Redesigning a two-helix minibinder against a WXG100 family type VII secretion target

The target is a WXG100 family type VII secretion protein from Aeromicrobium, and the sequence shown may be one domain of it. The binder is a minibinder of 93 residues.

Target sequence: MNQMFGMNIEQIRALSGQLDAAGHEVEQILASLTKGLSVTPWKGNDRTRFEHEWQTAHTAGLRNAAAALHQAARGAKQSADEQHRASEH

Starting binder sequence: DDDEERRRRRRRDAEEKREIIRTIRFYKNQLRRLKRKIRRMFSGGNGDGALTDEDKEIYRQVHSNISRPIDGLQEIIDRLEEEIEEMEEEDDD

Here is the predicted structure of the unmutated complex.
């Protein structure tokens, strides 16, 4: 996260935690929504089409969003660790 | 009494659709709140002028991949609401 210029190490670590938690929230919503749709007493062509889009496009999109958030969290943590080591020397 | 049984079935069907709408809207709203939270994380408190190309691309991907399911869920809500309105108009006739 190059946008962390001007943040102290503790602020960068907090941001890393927030990004990781957001990734977990996306994963939790994905699981809960997928389960909720599977048990919903809904039928017809609209249900069939949405279920197909859900399984193929939206599930993948939400997984990709979570992965990107976890990657950003790792990047922020690495930046904080590097700044910490530099400050000790 | 065939007419009354038909009206009872239509009310039951409409209420089932309302329950589906409530469930879908709940998850849609959770995704919307999360989308706003993520936007604040990538804003860094400085606004939009401080983002690198890498930061902008990560945010763009996250925003798009969360927004699409939100739009899909809203589309389902809209269709179900139209079906309920049609059912209620038929009951009035």
């Amino acid at each position: 996260m190059n946008q962390m210029f001007g943040m102290n190490i503790e602020q960068i670590r907090a941001l890393s935690g927030q990004l990781d938690a957001a990734g977990h929230e996306v994963e939790q919503i994905l699981a809960s929504l997928t389960k909720g749709l599977s048990v919903t007493p809904w039928k017809g062509n609209d249900r069939t089409r949405f279920e197909h889009e859900w399984q193929t496009a939206h599930t993948a999109g939400l997984r990709n969003a979570a992965a990107a958030l976890h990657q950003a969290a790792r990047g922020a943590k690495q930046s904080a660790d590097e700044q910490h080591r530099a400050s000790e020397h | 009494d065939d007419d009354e049984e038909r009206r009872r079935r239509r009310r039951r069907d409409a209420e089932e659709k309302r329950e589906i709408i409530r469930t879908i809207r709940f998850y849609k709203n959770q995704l919307r709140r999360l989308k706003r939270k993520i936007r604040r994380m990538f804003s860094g408190g400085n606004g939009d002028g401080a983002l690198t190309d890498e930061d902008k691309e990560i945010y763009r991907q996250v925003h798009s991949n969360i927004s699409r399911p939100i739009d899909g869920l809203q589309e389902i809500i809209d269709r179900l609401e139209e079906e309920i309105e049609e059912m209620e108009e038929e009951d009035d006739d």

The site on the target is largely greasy. Its helices offer L15, L19, A22, V26, I29, L33, F50, L62, A65 and L69, and a loop adds T40, P41 and W42. Charged residues sit among them, notably E25, D46 and R49. The binder meets this surface with two helices. From helix 1, I20 touches T40, P41 and W42, Y27 reaches S32 and L33, L34 lies against A22, E25 and V26, and M41 covers Q18, L19 and A22. K37 forms a salt bridge with the target's E25. From helix 2, V62 and I66 meet A65, P69 meets H58 and L62, L73 and I76 share F50, and R79 pairs with D46.

Everything here, the structures as well as the verdicts on binding, was computed, and no experiment stands behind it. Each trial was compared with the reference, meaning the best design up to that point, which at first was the starting design.

Trial 1 made the swap E75→D on helix 2. The calculation was indifferent, and the reference stayed as it was. E75 had only grazed the target's R49, and the shorter D75 kept no steady contact at all. Both residues are acidic, so the swap probably cost little because there was little contact to lose.

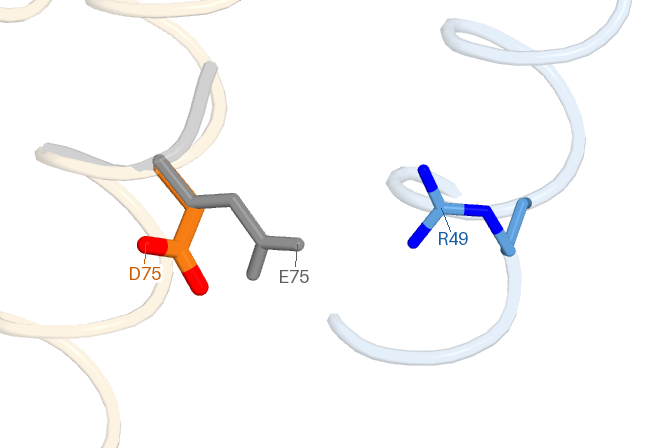
E75→D near the target's R49, with the old side chain in gray, the new one in orange and the target in blue. Throughout, dashed lines are the polar contacts of just the one model drawn; only those that persist from model to model count as bonds in the text.

Trial 2 made the swap Q30→M on helix 1. It came out level with the reference, which was kept. Q30 rested on the target's I29, and M30 did the same with a less polar side chain. Elsewhere, D55 gained a hydrogen bond to the backbone of M1 and L80 met W42. The contacts don't explain why these additions brought no predicted gain.

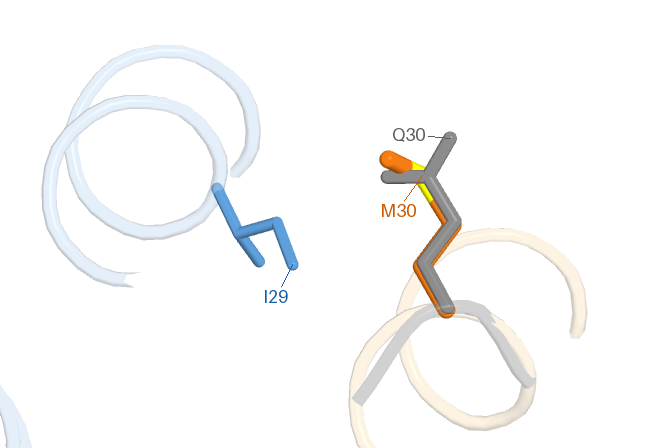
Q30→M beside the target's I29.

Trial 3 made the swap R79→P on helix 2. The calculation favored neither version, so the reference was unchanged. R79 had formed a salt bridge with the target's D46 while lying close to R49, which carries the same charge. P79 had no steady contact. Perhaps the attraction to D46 was partly offset by the repulsion from R49, leaving little net loss.

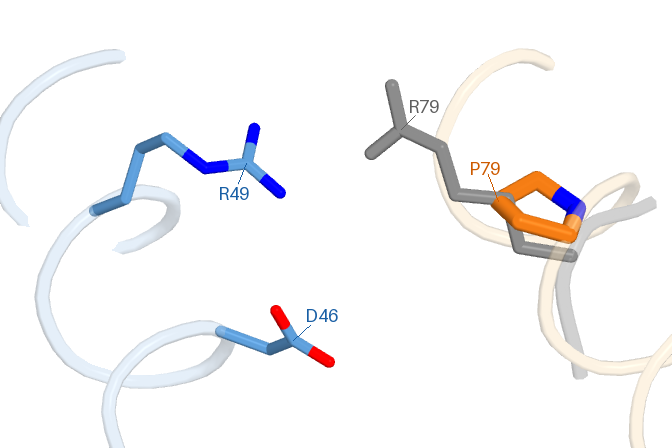
R79→P near the target's D46 and R49.

Trial 4 joined I20→L on helix 1 + V62→P on helix 2. The pair was strongly disfavored by the calculation and was dropped. L20 kept W42 but lost T40 and P41, while P62 exchanged A65 for A68 and held on to L69. The whole pose shifted, and contacts from Q30 to I29 and from M41 to A22 disappeared. Proline can disturb a helix, yet P79 had been tolerated in the previous trial, and this pair can't show which swap did the harm.

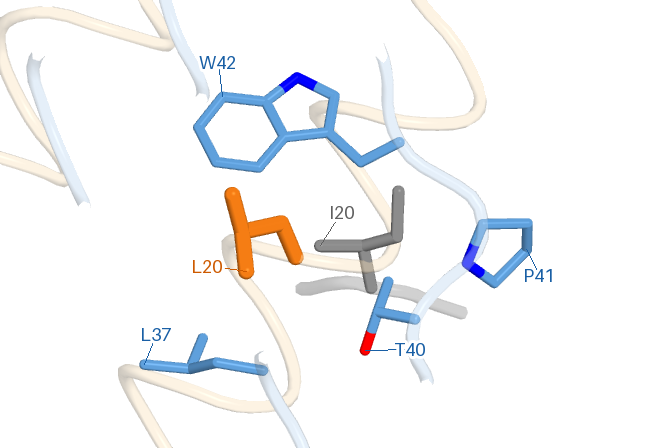
I20→L near the target's L37, T40, P41 and W42.

Trial 5 joined Y27→F on helix 1 + P69→A on helix 2. The outcome was about even, and the reference carried on. Y27 had used its side chain to hydrogen-bond to the backbone of S32. F27 has no hydroxyl and lost that bond, but it still covered S32 and L33. A69 kept L62 and let go of H58. The aromatic ring's remaining contact may have cushioned the loss, though other contacts shifted too.

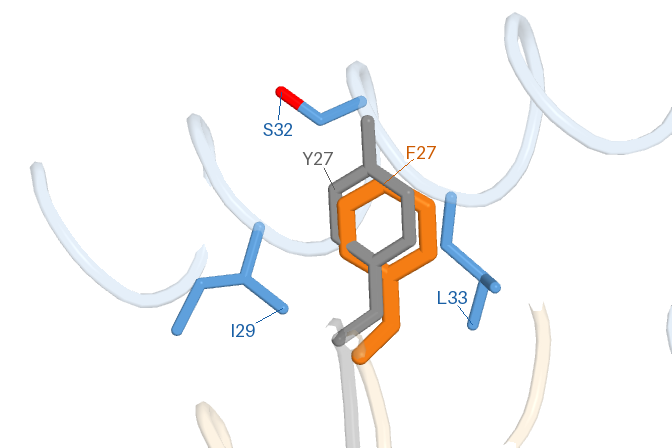
Y27→F beside the target's I29, S32 and L33.

Trial 6 made the swap I38→F on helix 1. It was strongly disfavored by the calculation, and I38 was retained. I38 had sat against the target's L69. With F38, the modelling no longer settled on a trustworthy arrangement, so the new contacts can't be read. A likely reason is size: the larger aromatic ring may not fit where isoleucine did.

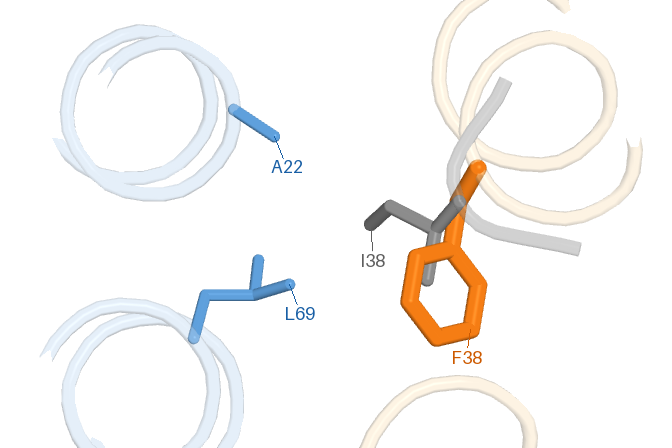
I38→F near the target's A22 and L69.

Trial 7 joined D55→G + I76→A, both on helix 2. There was no real difference by the calculation, and neither swap was adopted. D55 had no steady contact, and G55 merely brushed M4. I76 had lain against W42 and F50, and the smaller A76 still met both. That retained contact may be why the trimmed side chain was tolerated in this pair.

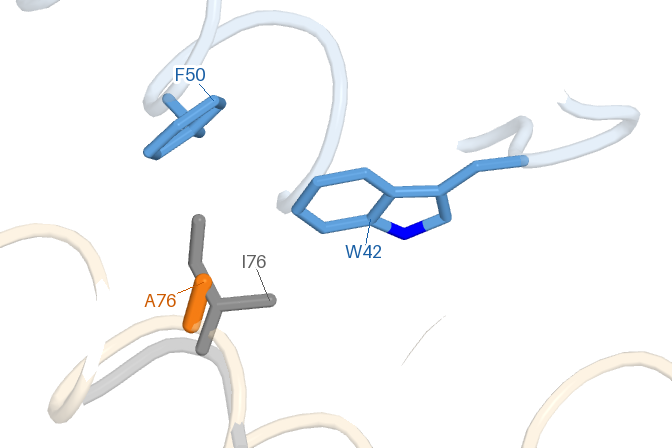
I76→A beside the target's W42 and F50.

Trial 8 made the swap I58→L on helix 2. Again the calculation had no clear preference, and the reference held. I58 touched A68, whereas L58 touched A68, Q71 and A72. I38 also gained A22, but Q30 lost I29. Isoleucine and leucine are similar in size and greasiness, which fits the near tie.

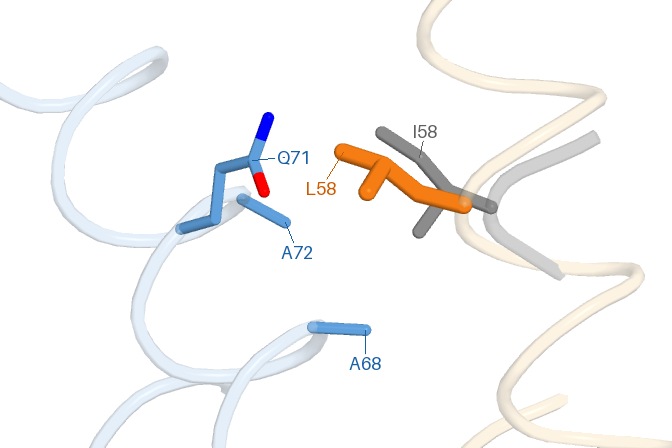
I58→L near the target's A68, Q71 and A72.

Trial 9 joined M41→F + S43→N, both on helix 1. The result matched the reference, which was not replaced. M41 had covered Q18, L19 and A22, while F41 covered L15, Q18 and L19. Position 43 had no steady contact before or after. One greasy side chain stood in for another at position 41, which probably explains the small effect.

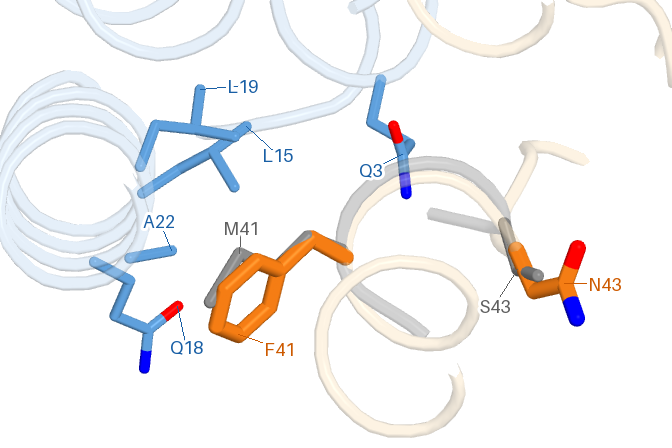
M41→F + S43→N, with the target's Q3, L15, Q18, L19 and A22.

Trial 10 joined D55→M + E83→T, both on helix 2. The calculation rated the result about equal, and the reference remained. M55 found a contact with A72 that D55 had lacked. E83 had sat near the like-charged D46, and the neutral T83 only skimmed it. I38 gained A22, but R79 lost D46. Gains and losses may have balanced, though the pair hides each swap's share.

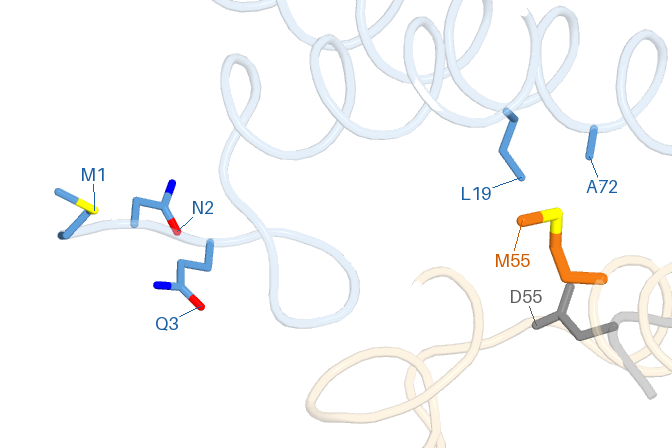
D55→M near the target's M1, N2, Q3, L19 and A72.

Trial 11 made the swap I66→Y on helix 2. This was strongly disfavored by the calculation, so I66 was kept. I66 had rested on the target's A65. With Y66, no dependable pose emerged, and no replacement contacts can be described. Tyrosine is larger and carries a polar hydroxyl, so it was probably a poor match for this greasy spot.

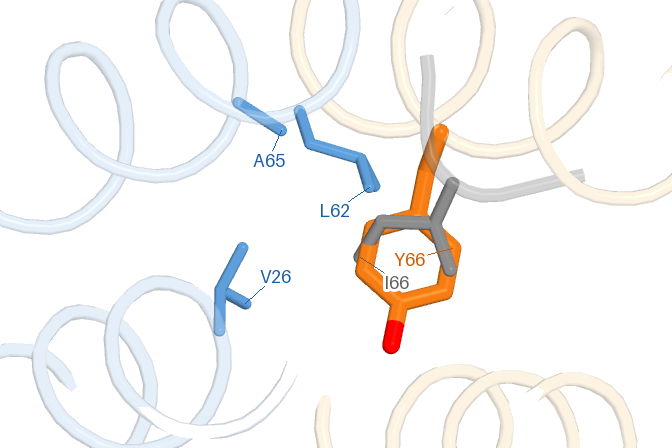
I66→Y near the target's V26, L62 and A65.

Trial 12 made the swap T23→L on helix 1. It was favored by the calculation, and the design carrying L23 became the new reference. T23 had no steady contact with the target, while L23 lay against L33, G36 and L37. Y27 also reached I29, and L80 met W42. As this was a single swap, the predicted gain follows from it, most likely because a larger, greasy side chain now covers a greasy patch.

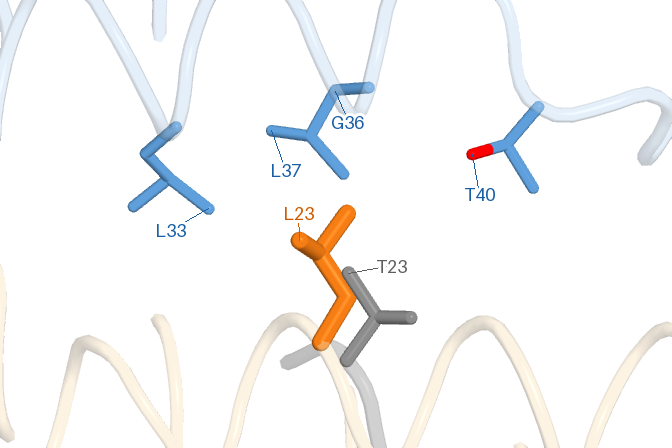
T23→L beside the target's L33, G36, L37 and T40.

Trial 13, built on L23, joined I20→V on helix 1 + L80→V on helix 2. The calculation saw little to choose between the designs, and the reference was left alone. V20 kept the contacts with T40 and W42 that I20 had in this reference. V80 only just reached W42, which L80 had touched properly. Both new side chains are slightly smaller but equally greasy, which may be why so little changed.

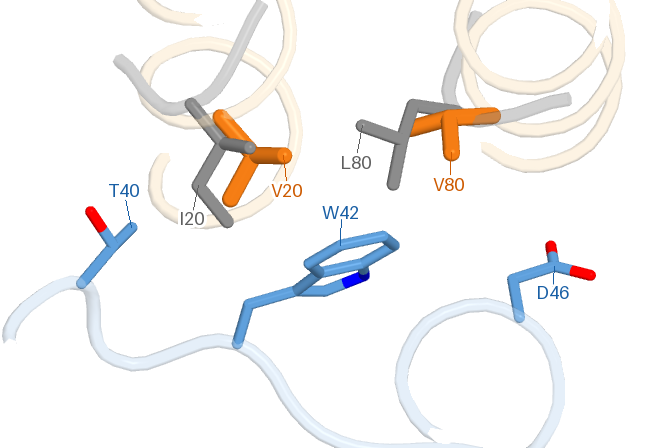
I20→V + L80→V near the target's T40, W42 and D46.

Trial 14 joined I20→G + I24→L, both on helix 1. The pair was favored by the calculation and became the new reference, with L23 still in place. G20 has no side chain and only brushed T40 and W42. I24 had touched L37, whereas L24 lay against W42 and F50, two large aromatic residues. I76 also met D46. The new contacts of L24 may have outweighed what G20 gave up, but the swaps were never tested apart.

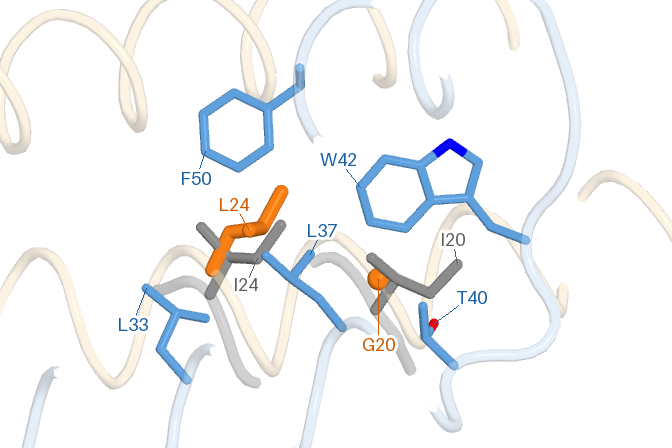
I20→G + I24→L near the target's L33, L37, T40, W42 and F50.

Trial 15 made the swap A50→L in the loop between the binder's helices. The calculation called it a near tie, and A50 was kept. A50 touched the target's M4, while L50 lost that contact and lightly met I12 and L15. The larger side chain changed its neighbors without gaining a firm hold, which is consistent with the outcome.

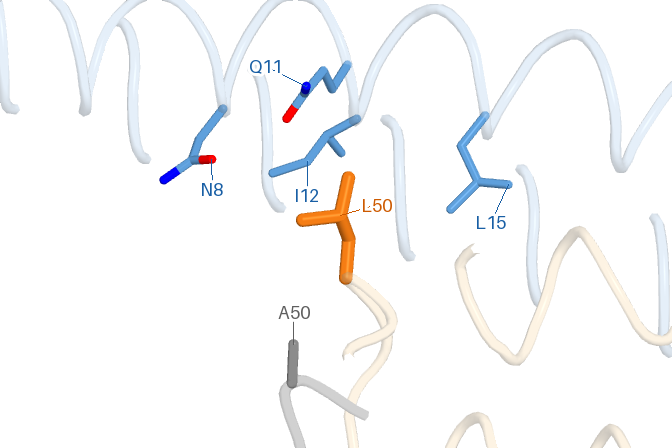
A50→L near the target's N8, Q11, I12 and L15, with the old binder laid onto the new pose.

Trial 16 joined Y27→T on helix 1 + P69→A on helix 2. The calculation was neutral, and the reference stood. Y27 had covered I29, S32 and L33, but the smaller T27 kept only L33. A69 held H58 and L62 and added W54. K17 formed a salt bridge with D46, while I66 lost A65. These mixed changes may have cancelled, but the contacts don't settle it.

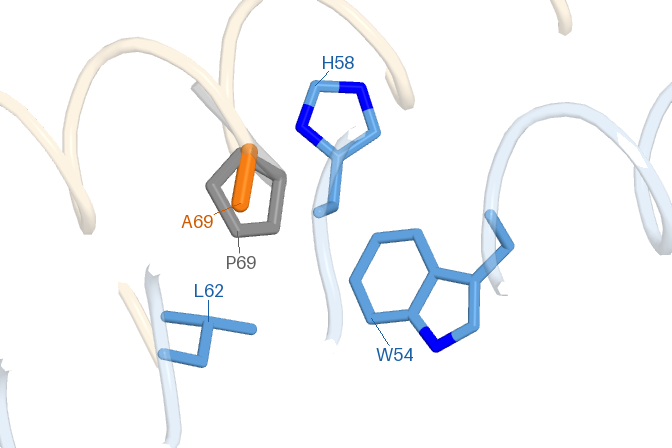
P69→A near the target's W54, H58 and L62.

The overall best is therefore the design from trial 14, which is the starting design with I20→G, T23→L and I24→L. The calculation favors it over the start.

Final binder sequence: DDDEERRRRRRRDAEEKREGIRLLRFYKNQLRRLKRKIRRMFSGGNGDGALTDEDKEIYRQVHSNISRPIDGLQEIIDRLEEEIEEMEEEDDD

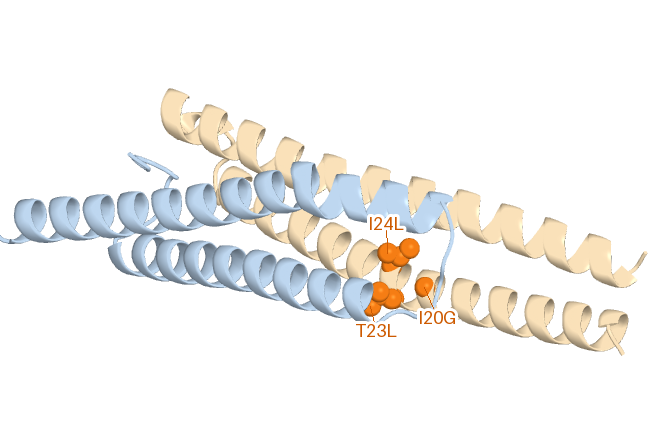
The whole final complex, with the target in pale blue, the binder in pale orange and the side chains that differ from the start as orange spheres.

What the predictions favor is a binder that lays greasy side chains of fitting size along this target. The clearest lesson is at position 23, where leucine covers L33, G36 and L37 and threonine touched nothing steadily. Leucine at 24, facing W42 and F50, looks promising, but its benefit can't be separated from glycine at 20. Position 20 also took valine without a clear change, alongside L80→V.

Positions 38 and 66 call for isoleucine, as the one aromatic tried at each was strongly disfavored. Other places are more forgiving. Position 58 accepts isoleucine or leucine, and position 30 accepts glutamine or methionine. In paired trials, 41 took phenylalanine, 76 and 69 took alanine, and 27 took phenylalanine or threonine, all with little predicted change. L34, touching A22, E25 and V26, and K37, paired with E25, also belong to the final interface but were never varied.

Near D46 and R49, charge mattered less than might be expected: losing R79 made little difference, and so did replacing E83 in a pair. The things to avoid are bulky aromatics at 38 and 66, and, more tentatively, the combination of leucine at 20 with proline at 62.